Designing an antibody Fv against a Polaribacter plasmid stabilization protein

The surface our binder covers is mostly helical, with a short stretch of strand, and it mixes hydrophobic side chains with acidic ones. It belongs to a plasmid stabilization protein from Polaribacter.

Here is the target: MIIKWTDLAYDSFEDEIDFIINKWNKKEALKFSVLVQGFLILLEENPYLGKMSSYKGFRQFVLSTQTKIWYKIDEKMEIIYISFFWNNKKHPTNLIKYLK

And here is the starting Fv: VH: QVQLVQSGAEVKKPGSSVKVSCKASGGTFRYDTISWVRQAPGQGLEWMGRIILVYGTANYAQKFQGRVTITADKSTSTAYMELSSLRSEDTAVYYCARGGGNGGNPFLEARMDVWGQGTAVTVSS VL: DIQMTQSPSSLSASVGDRVTITCRASQSRRKWVSWYQQKPGKAPKLLIYAAFYLQSGVPSRFSGSGSGTDFTLTITSLQPEDFATYYCQQNSRDVSTFGQGTKVEIK

Modelled complex:
Amino acid sequence: MIIKWTDLAYDSFEDEIDFIINKWNKKEALKFSVLVQGFLILLEENPYLGKMSSYKGFRQFVLSTQTKIWYKIDEKMEIIYISFFWNNKKHPTNLIKYLK
Amino acid sequence: QVQLVQSGAEVKKPGSSVKVSCKASGGTFRYDTISWVRQAPGQGLEWMGRIILVYGTANYAQKFQGRVTITADKSTSTAYMELSSLRSEDTAVYYCARGGGNGGNPFLEARMDVWGQGTAVTVSS
Amino acid sequence: DIQMTQSPSSLSASVGDRVTITCRASQSRRKWVSWYQQKPGKAPKLLIYAAFYLQSGVPSRFSGSGSGTDFTLTITSLQPEDFATYYCQQNSRDVSTFGQGTKVEIK
């Protein structure tokens, strides 16, 4: 399947990079970006690797202790849409906004 | 150690087309992007477009939309850039460059870390 | 397409000087800016990616900073091999743009 990123995925990815730099350092942020790339490679061959959520069509996968990746599969188009990255430290009401 | 080797210099007449090749060796291309960048004599770098090799999808700078076509042959690990309706202003050195990453990962795609040697294209009457 | 404006267009410096080159994007690009070095007759060489990450094999005297619209390349102690032209580059998801370049010349 082809992987595409939404605008929210780009914005939330940068937010996670900023969080990691502030909490730890830029070296750890680079490690996180490599981790994301490794997951995208696995996801391309294993689209159902993430767990189905209670929210219509969204799947989630735990990338780290702080961060989950949320995505949707368009099976007809054979596209995986990376929807957003979620930081567990954020208030849960913000998650609902992303899931619309 | 990835290397990009480009086709040789070309001399073209106005109104014709040029197709430059960029062959990768020493590594896998599956998730790489190949960008095309040109440089006119005494001028700066100008980004033309890129292709994501695994998907075969290409994107172009607005200036070149409609005149440039970027393609790839995965079986030979070769990318191609074709520029049509050539003008004297298209006289430049044309580079290909590799970026890492797939699926729009901006962290890896912004890294053009391997460059071809350049292909001189001269457009004269 | 997003425009990238570099300053200065050229500068003269001596070995050992601290050199600062700036680049301004016409829209916010967060951290998605890279810096390249080019010597006459040669292909560009990547120095910095994602605003401040040093490419492998690049000397630590090179550093990058910035976010949003304003980005900076700094050389803390200029060496003879650093006299070259420098370019910033932004990556706008599917398209990219280079700045016009900054030529660093020996004083």

Every structure is computed, and every statement about binding is a prediction drawn from a modeled interface, with nothing measured. Numbering runs sequentially along each chain. Binder residues are marked heavy or light, and unmarked residues are the target's. We compare each mutant with the reference, the best design so far.

We begin with heavy V54I + N102G + E109W. Heavy V54 grazes E44, heavy N102 hydrogen-bonds to Q37, and heavy E109 has no steady contact. Predicted affinity rises, and this mutant becomes the reference. The isoleucine packs on E44, the glycine reaches Q37 through its backbone, and the tryptophan finds no steady partner. Closer packing may help, as may shedding a negative charge near an acidic surface, but we cannot separate the three.

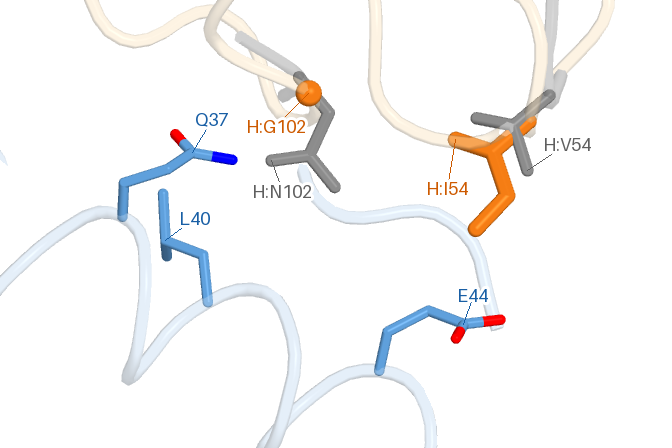
Heavy N102G and V54I are shown near Q37, L40 and E44, with old side chains gray, new ones orange and target residues blue. These views use one predicted model apiece and draw its polar contacts as dashes; the text goes by what most predictions agree on, which may be fewer bonds.

Next comes heavy Y55N + heavy F107L + light F52S. Heavy Y55 packs on I2 and I3 and bonds to the I3 backbone, heavy F107 lies against F13, I17, L30 and S33, and light F52 rests on I21 and K26. The calculation strongly disfavors this mutant. The asparagine keeps only I2, the leucine only S33, and the serine trades packing for hydrogen bonds to K26. Uncovering so much hydrophobic surface is probably costly.

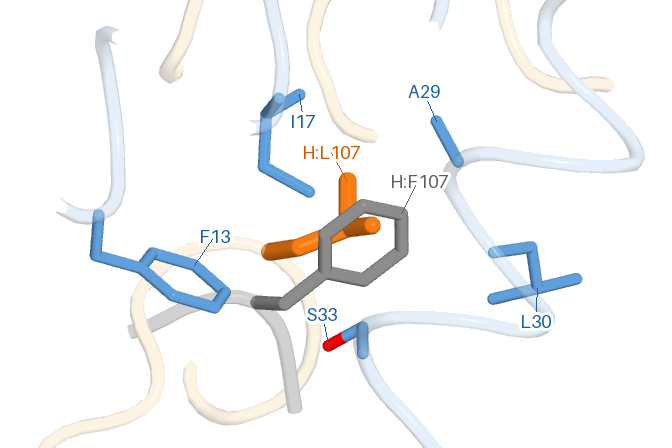
Heavy F107L is shown with F13, I17, A29, L30 and S33.

Heavy Y55V + light Y53W replaces two tyrosines, the heavy one on the strand and a light one that packs on K26 and L30 and bonds to the K26 backbone. Predicted affinity falls sharply. The tryptophan keeps that bond and spreads over I17, A29, L30 and S33, but the valine only brushes K4, and heavy P106 loses F13. The larger ring may disturb the neighboring heavy loop, adding to the loss at the strand.

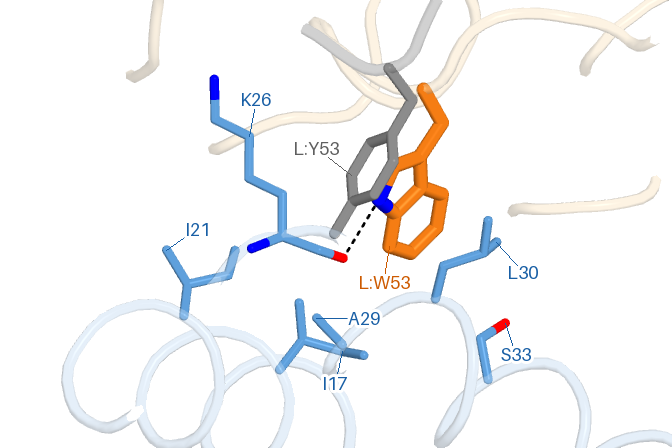
Light Y53W is shown with I17, I21, K26, A29, L30 and S33.

In heavy Y55W + G101L, we change the tyrosine on I2 and I3 and a glycine that just reaches Q37. This mutant is less likely to bind, by the model. The tryptophan preserves the packing but lacks the bond to I3, while the leucine adds no contact. That missing bond may matter, or the loop may need its flexible glycine.

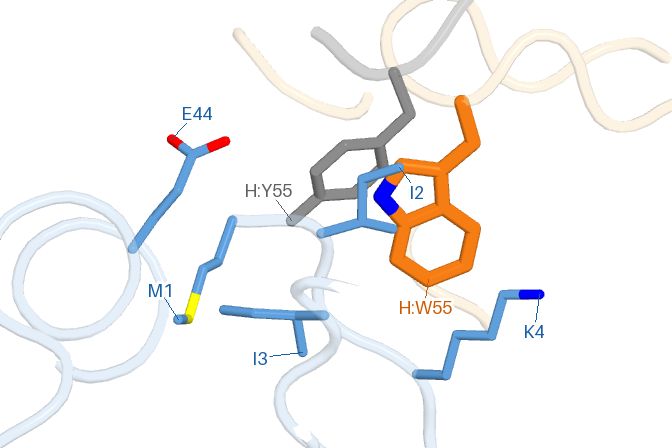
Heavy Y55W is shown with M1, I2, I3, K4 and E44.

Now take light R30A + Y53K. In the reference, the arginine forms salt bridges with E14, D15 and D18, and the tyrosine holds K26 and L30. The pair is predicted to weaken binding greatly. No reliable pose emerges, so we can only infer that alanine is too short to reach the helix and that lysine sits poorly beside the positive K26.

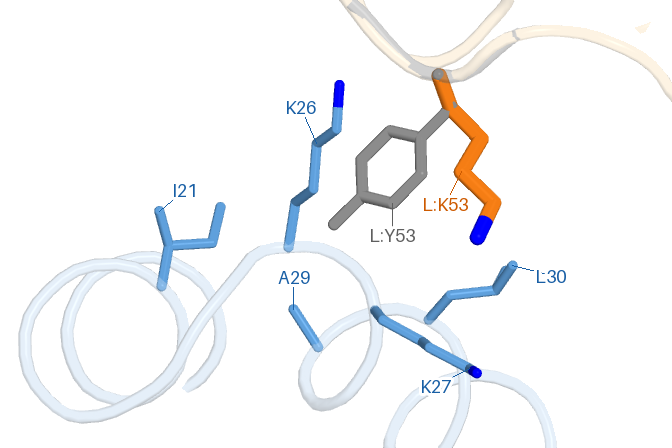
Light Y53K, laid onto the reference pose, is shown with I21, K26, K27, A29 and L30.

Heavy N105R + light R93D alters an asparagine bonded to the S33 backbone and an arginine that pairs with D7 and D11 and packs on Y10. The model finds binding far less likely and cannot place the binder with confidence. Aspartate would face two like charges, and the new arginine may be too long for its site.

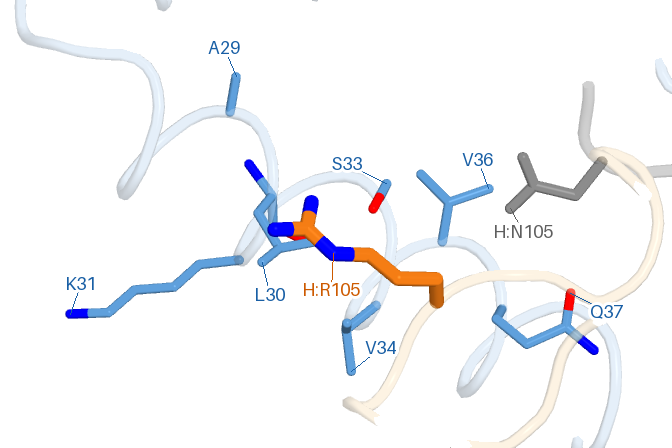
Heavy N105R, laid onto the reference pose, is shown with S33, V36, Q37 and nearby residues.

With heavy Y55V + G103W, we replace the tyrosine on the strand and a glycine whose backbone bonds to W5. Predicted affinity falls. The valine packs on I2 alone. The tryptophan packs on I3, Q37, L40 and I41 and bonds to I3 and Y10, yet heavy P106 comes away from W5 and F13. The added bulk seems to win contacts at its neighbor's expense.

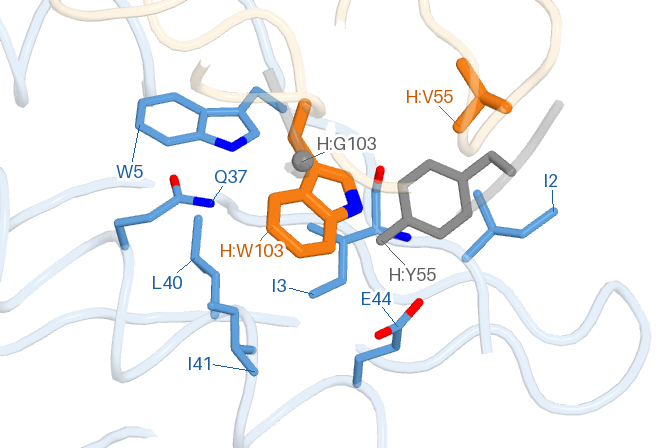
Heavy G103W and Y55V are shown with I2, I3, W5, Q37, L40, I41 and E44.

Heavy Y31R + Y55R puts arginines in place of one tyrosine that packs on I41 and bonds to E45, and another that covers I2 and I3. The result is disfavored by the calculation. Heavy R31 keeps I41 and forms salt bridges with E44 and E45, while heavy R55 keeps I2 and the backbone bond but loses packing on I3. The contacts do not clearly explain the decline, though exposed salt bridges often repay little.

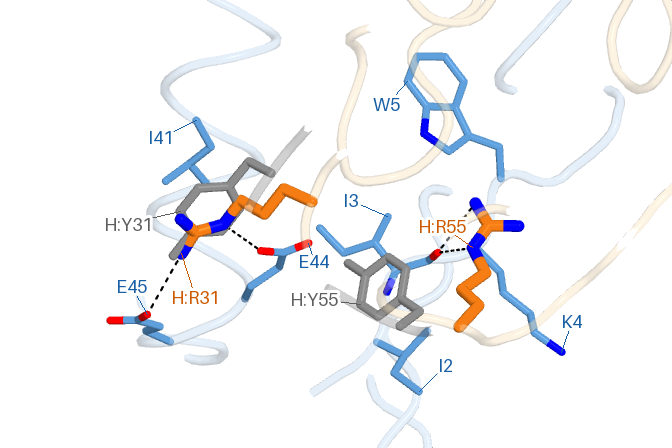
Heavy Y55R and Y31R are shown with I2, I3, I41, E44 and E45.

We turn to heavy N105S + light R30F + light Y53F. The old residues bond, respectively, to the S33 backbone, the acidic trio E14, D15 and D18, and the K26 backbone. These mutations are predicted to weaken binding. The serine skims W5 and Q37, light F30 skims E14, and light F53 still packs on K26 and L30 but has no hydroxyl to bond with. All three give up polar contacts, which probably explains the drop.

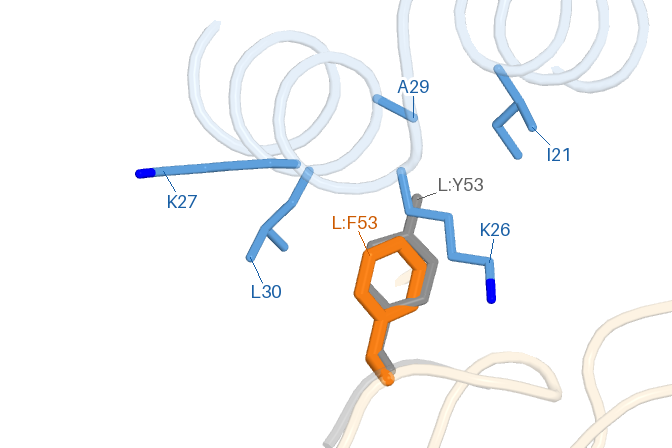
Light Y53F is shown with I21, K26, K27, A29 and L30.

Heavy F107L + light Y49E + light Y53M changes three aromatics around L30. Heavy F107 also covers F13, I17 and S33, the framework residue light Y49 makes only glancing contact, and light Y53 also holds K26. Predicted affinity drops steeply. Neither leucine nor glutamate makes steady contact, and methionine merely brushes K26 and A29. This patch appears to need broad rings.

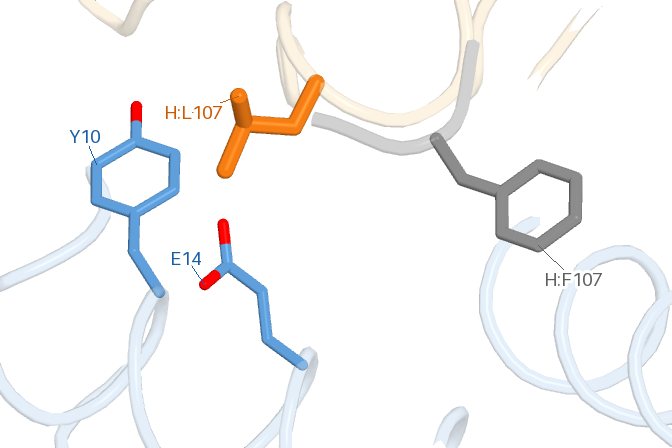
Heavy F107L is shown with Y10 and E14, with the old binder laid onto the new pose.

Consider heavy Y55N + light R30Y, which replaces the tyrosine on I2 and I3 and the arginine paired with E14, D15 and D18. The calculation favors it, and both mutations enter the reference. The asparagine retains only I2. Light Y30, however, packs on E14, I17 and D18, and bonds to the backbone of E14 and to both backbone and side chain of D18. It is the likelier source of the gain, and since phenylalanine hardly engaged here, the hydroxyl may anchor the ring. Evidently heavy Y55 can be spared in this setting.

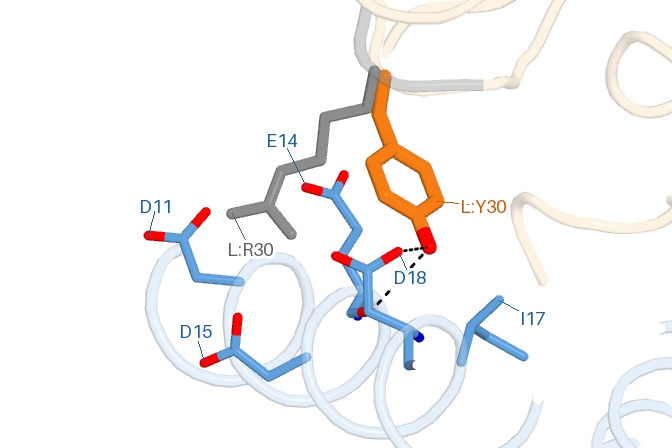
Light R30Y is shown with D11, E14, D15, I17 and D18.

From there we make heavy R30K + G103N. The arginine forms a salt bridge with E45, and the glycine's backbone bonds to W5. Binding is predicted to strengthen, so we carry both forward. The lysine pairs with E44 and E45, and the asparagine keeps W5 while bonding to Q37 and packing on L40. Nearby, heavy Y31 gains E44 and heavy G104 bonds to Y10, although heavy I54 loses E44, heavy G102 loses Q37, and light Y30 gives up one bond. Asparagine seems to fill this space without the disruption seen with tryptophan.

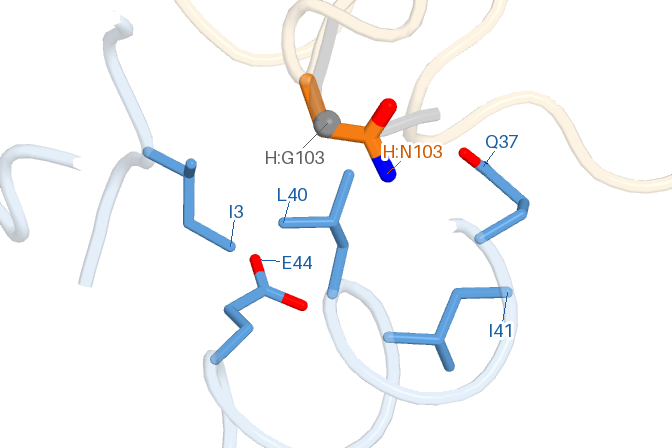
Heavy G103N is shown with I3, Q37, L40, I41 and E44.

Heavy N103T + heavy N105I + light Y30D changes two asparagines now bonded to Q37, along with the tyrosine on E14, I17 and D18. By the model, this mutant is much less likely to bind. The threonine keeps W5 and L40, and the isoleucine packs on W5, F13, V36 and Q37, but both bonds to Q37 vanish, as does the heavy 105 bond to S33. The aspartate holds nothing steadily, plausibly repelled by the acidic helix.

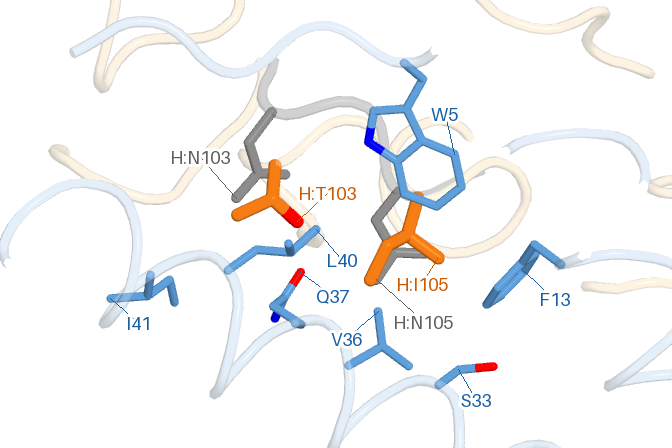
Heavy N105I and N103T are shown with W5, F13, S33, V36, Q37, L40 and I41.

In heavy G104I + light Y30K + light F52Q, the glycine being replaced bonds to Y10, the tyrosine lies along E14, I17 and D18, and the phenylalanine covers I21 and K26. Predicted affinity falls a long way, and the pose is too uncertain to read. Two rings are gone, and a branched residue may strain the loop where glycine sat.

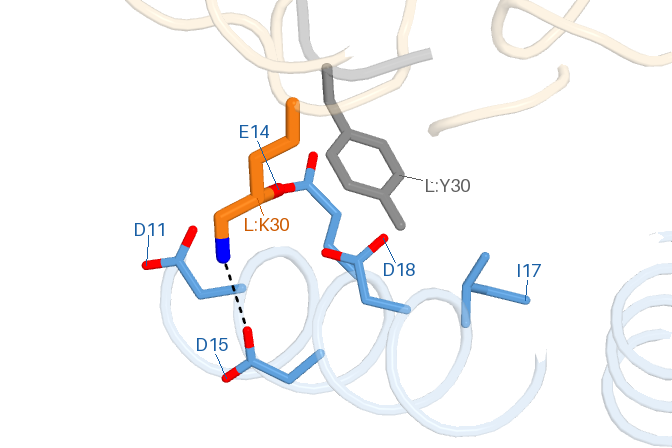
Light Y30K is shown with D11, E14, D15, I17 and D18.

Next is heavy K30N + light Y30H + light Y49L. The lysine bridges E44 and E45, light Y30 spans E14, I17 and D18, and light Y49 grazes L30. The combination is heavily disfavored by the calculation. Asparagine and leucine find no steady partners. Histidine keeps packing on E14 and D18 and a bond to D18, but misses I17, and light Y53 loses its bond to K26. The lost salt bridges and smaller ring probably both contribute.

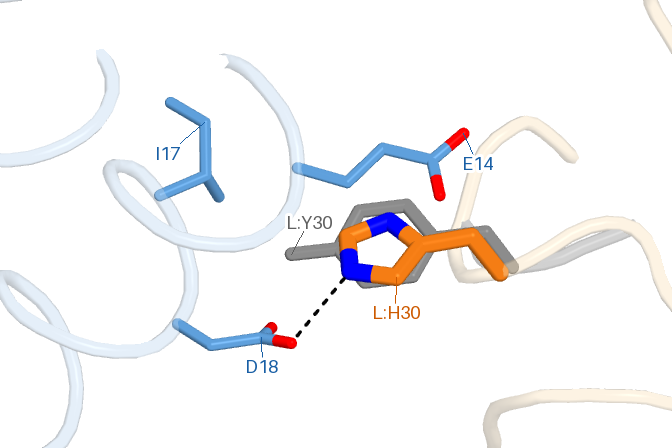
Light Y30H is shown with E14, I17 and D18.

Heavy G102I + light Y53L replaces a glycine that now just reaches I3 and the tyrosine holding K26 and L30. The model predicts much weaker binding. Leucine keeps the packing but cannot bond to the K26 backbone. Isoleucine packs on I41 and bonds to Q37 through its backbone, while heavy Y31 loses E44 and heavy K30 loses its salt bridge there, suggesting that the bulk displaces them.

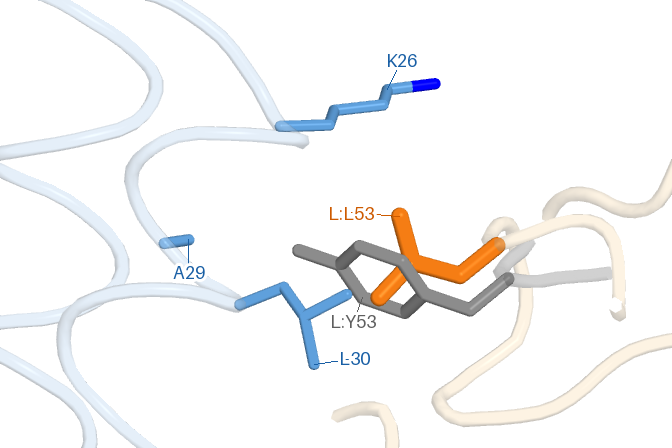
Light Y53L is shown with K26, A29 and L30.

Heavy G102T + light Y53R revisits that same glycine by I3 and tyrosine on K26 and L30. Predicted affinity falls sharply, with no dependable pose to inspect. Arginine may be repelled by K26, and threonine may crowd the loop.

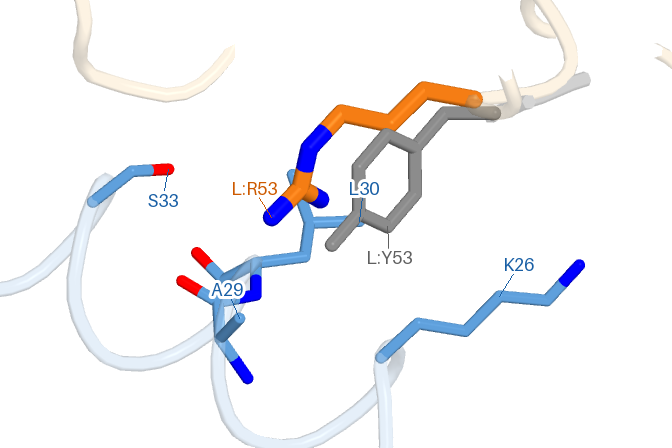
Light Y53R, laid onto the reference pose, is shown with K26, A29, L30 and S33.

The best design overall therefore carries heavy R30K + V54I + Y55N + N102G + G103N + E109W and light R30Y. Its modeled interface is confident, and it is far more likely to bind than the start, by the model.

Here is its sequence: VH: QVQLVQSGAEVKKPGSSVKVSCKASGGTFKYDTISWVRQAPGQGLEWMGRIILINGTANYAQKFQGRVTITADKSTSTAYMELSSLRSEDTAVYYCARGGGGNGNPFLWARMDVWGQGTAVTVSS VL: DIQMTQSPSSLSASVGDRVTITCRASQSRYKWVSWYQQKPGKAPKLLIYAAFYLQSGVPSRFSGSGSGTDFTLTITSLQPEDFATYYCQQNSRDVSTFGQGTKVEIK

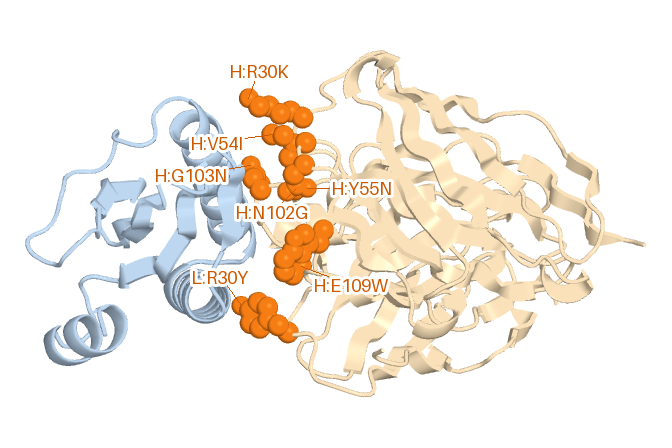
The whole final complex is shown with the target pale blue, the binder pale orange and the side chains that differ from the start as orange spheres.

So what does this target want? Mutations always came in groups, so each preference is an inference. The predictions favor a hydrophobic center, with heavy P106 on W5, Y10 and F13, and a phenylalanine at heavy 107 across F13, I17, L30 and S33. Around it they favor glycines at heavy 101, 102 and 104, and asparagines at heavy 103 and 105 to bond with Q37.

On the light chain they favor rings: W32 on F13, F52 on I21 and K26, and tyrosines at 30 and 53 that both pack and hydrogen-bond, to E14 and D18 and to the K26 backbone respectively. Every mutant that replaces light Y53 is disfavored. Positive charge suits heavy 30 by E44 and E45, light 31 by D18, and light 93 by D7. The predictions argue against acids facing the acidic helix, positive charge beside K26, trimming these rings, and bulk that gains contacts by pushing its neighbors off the target.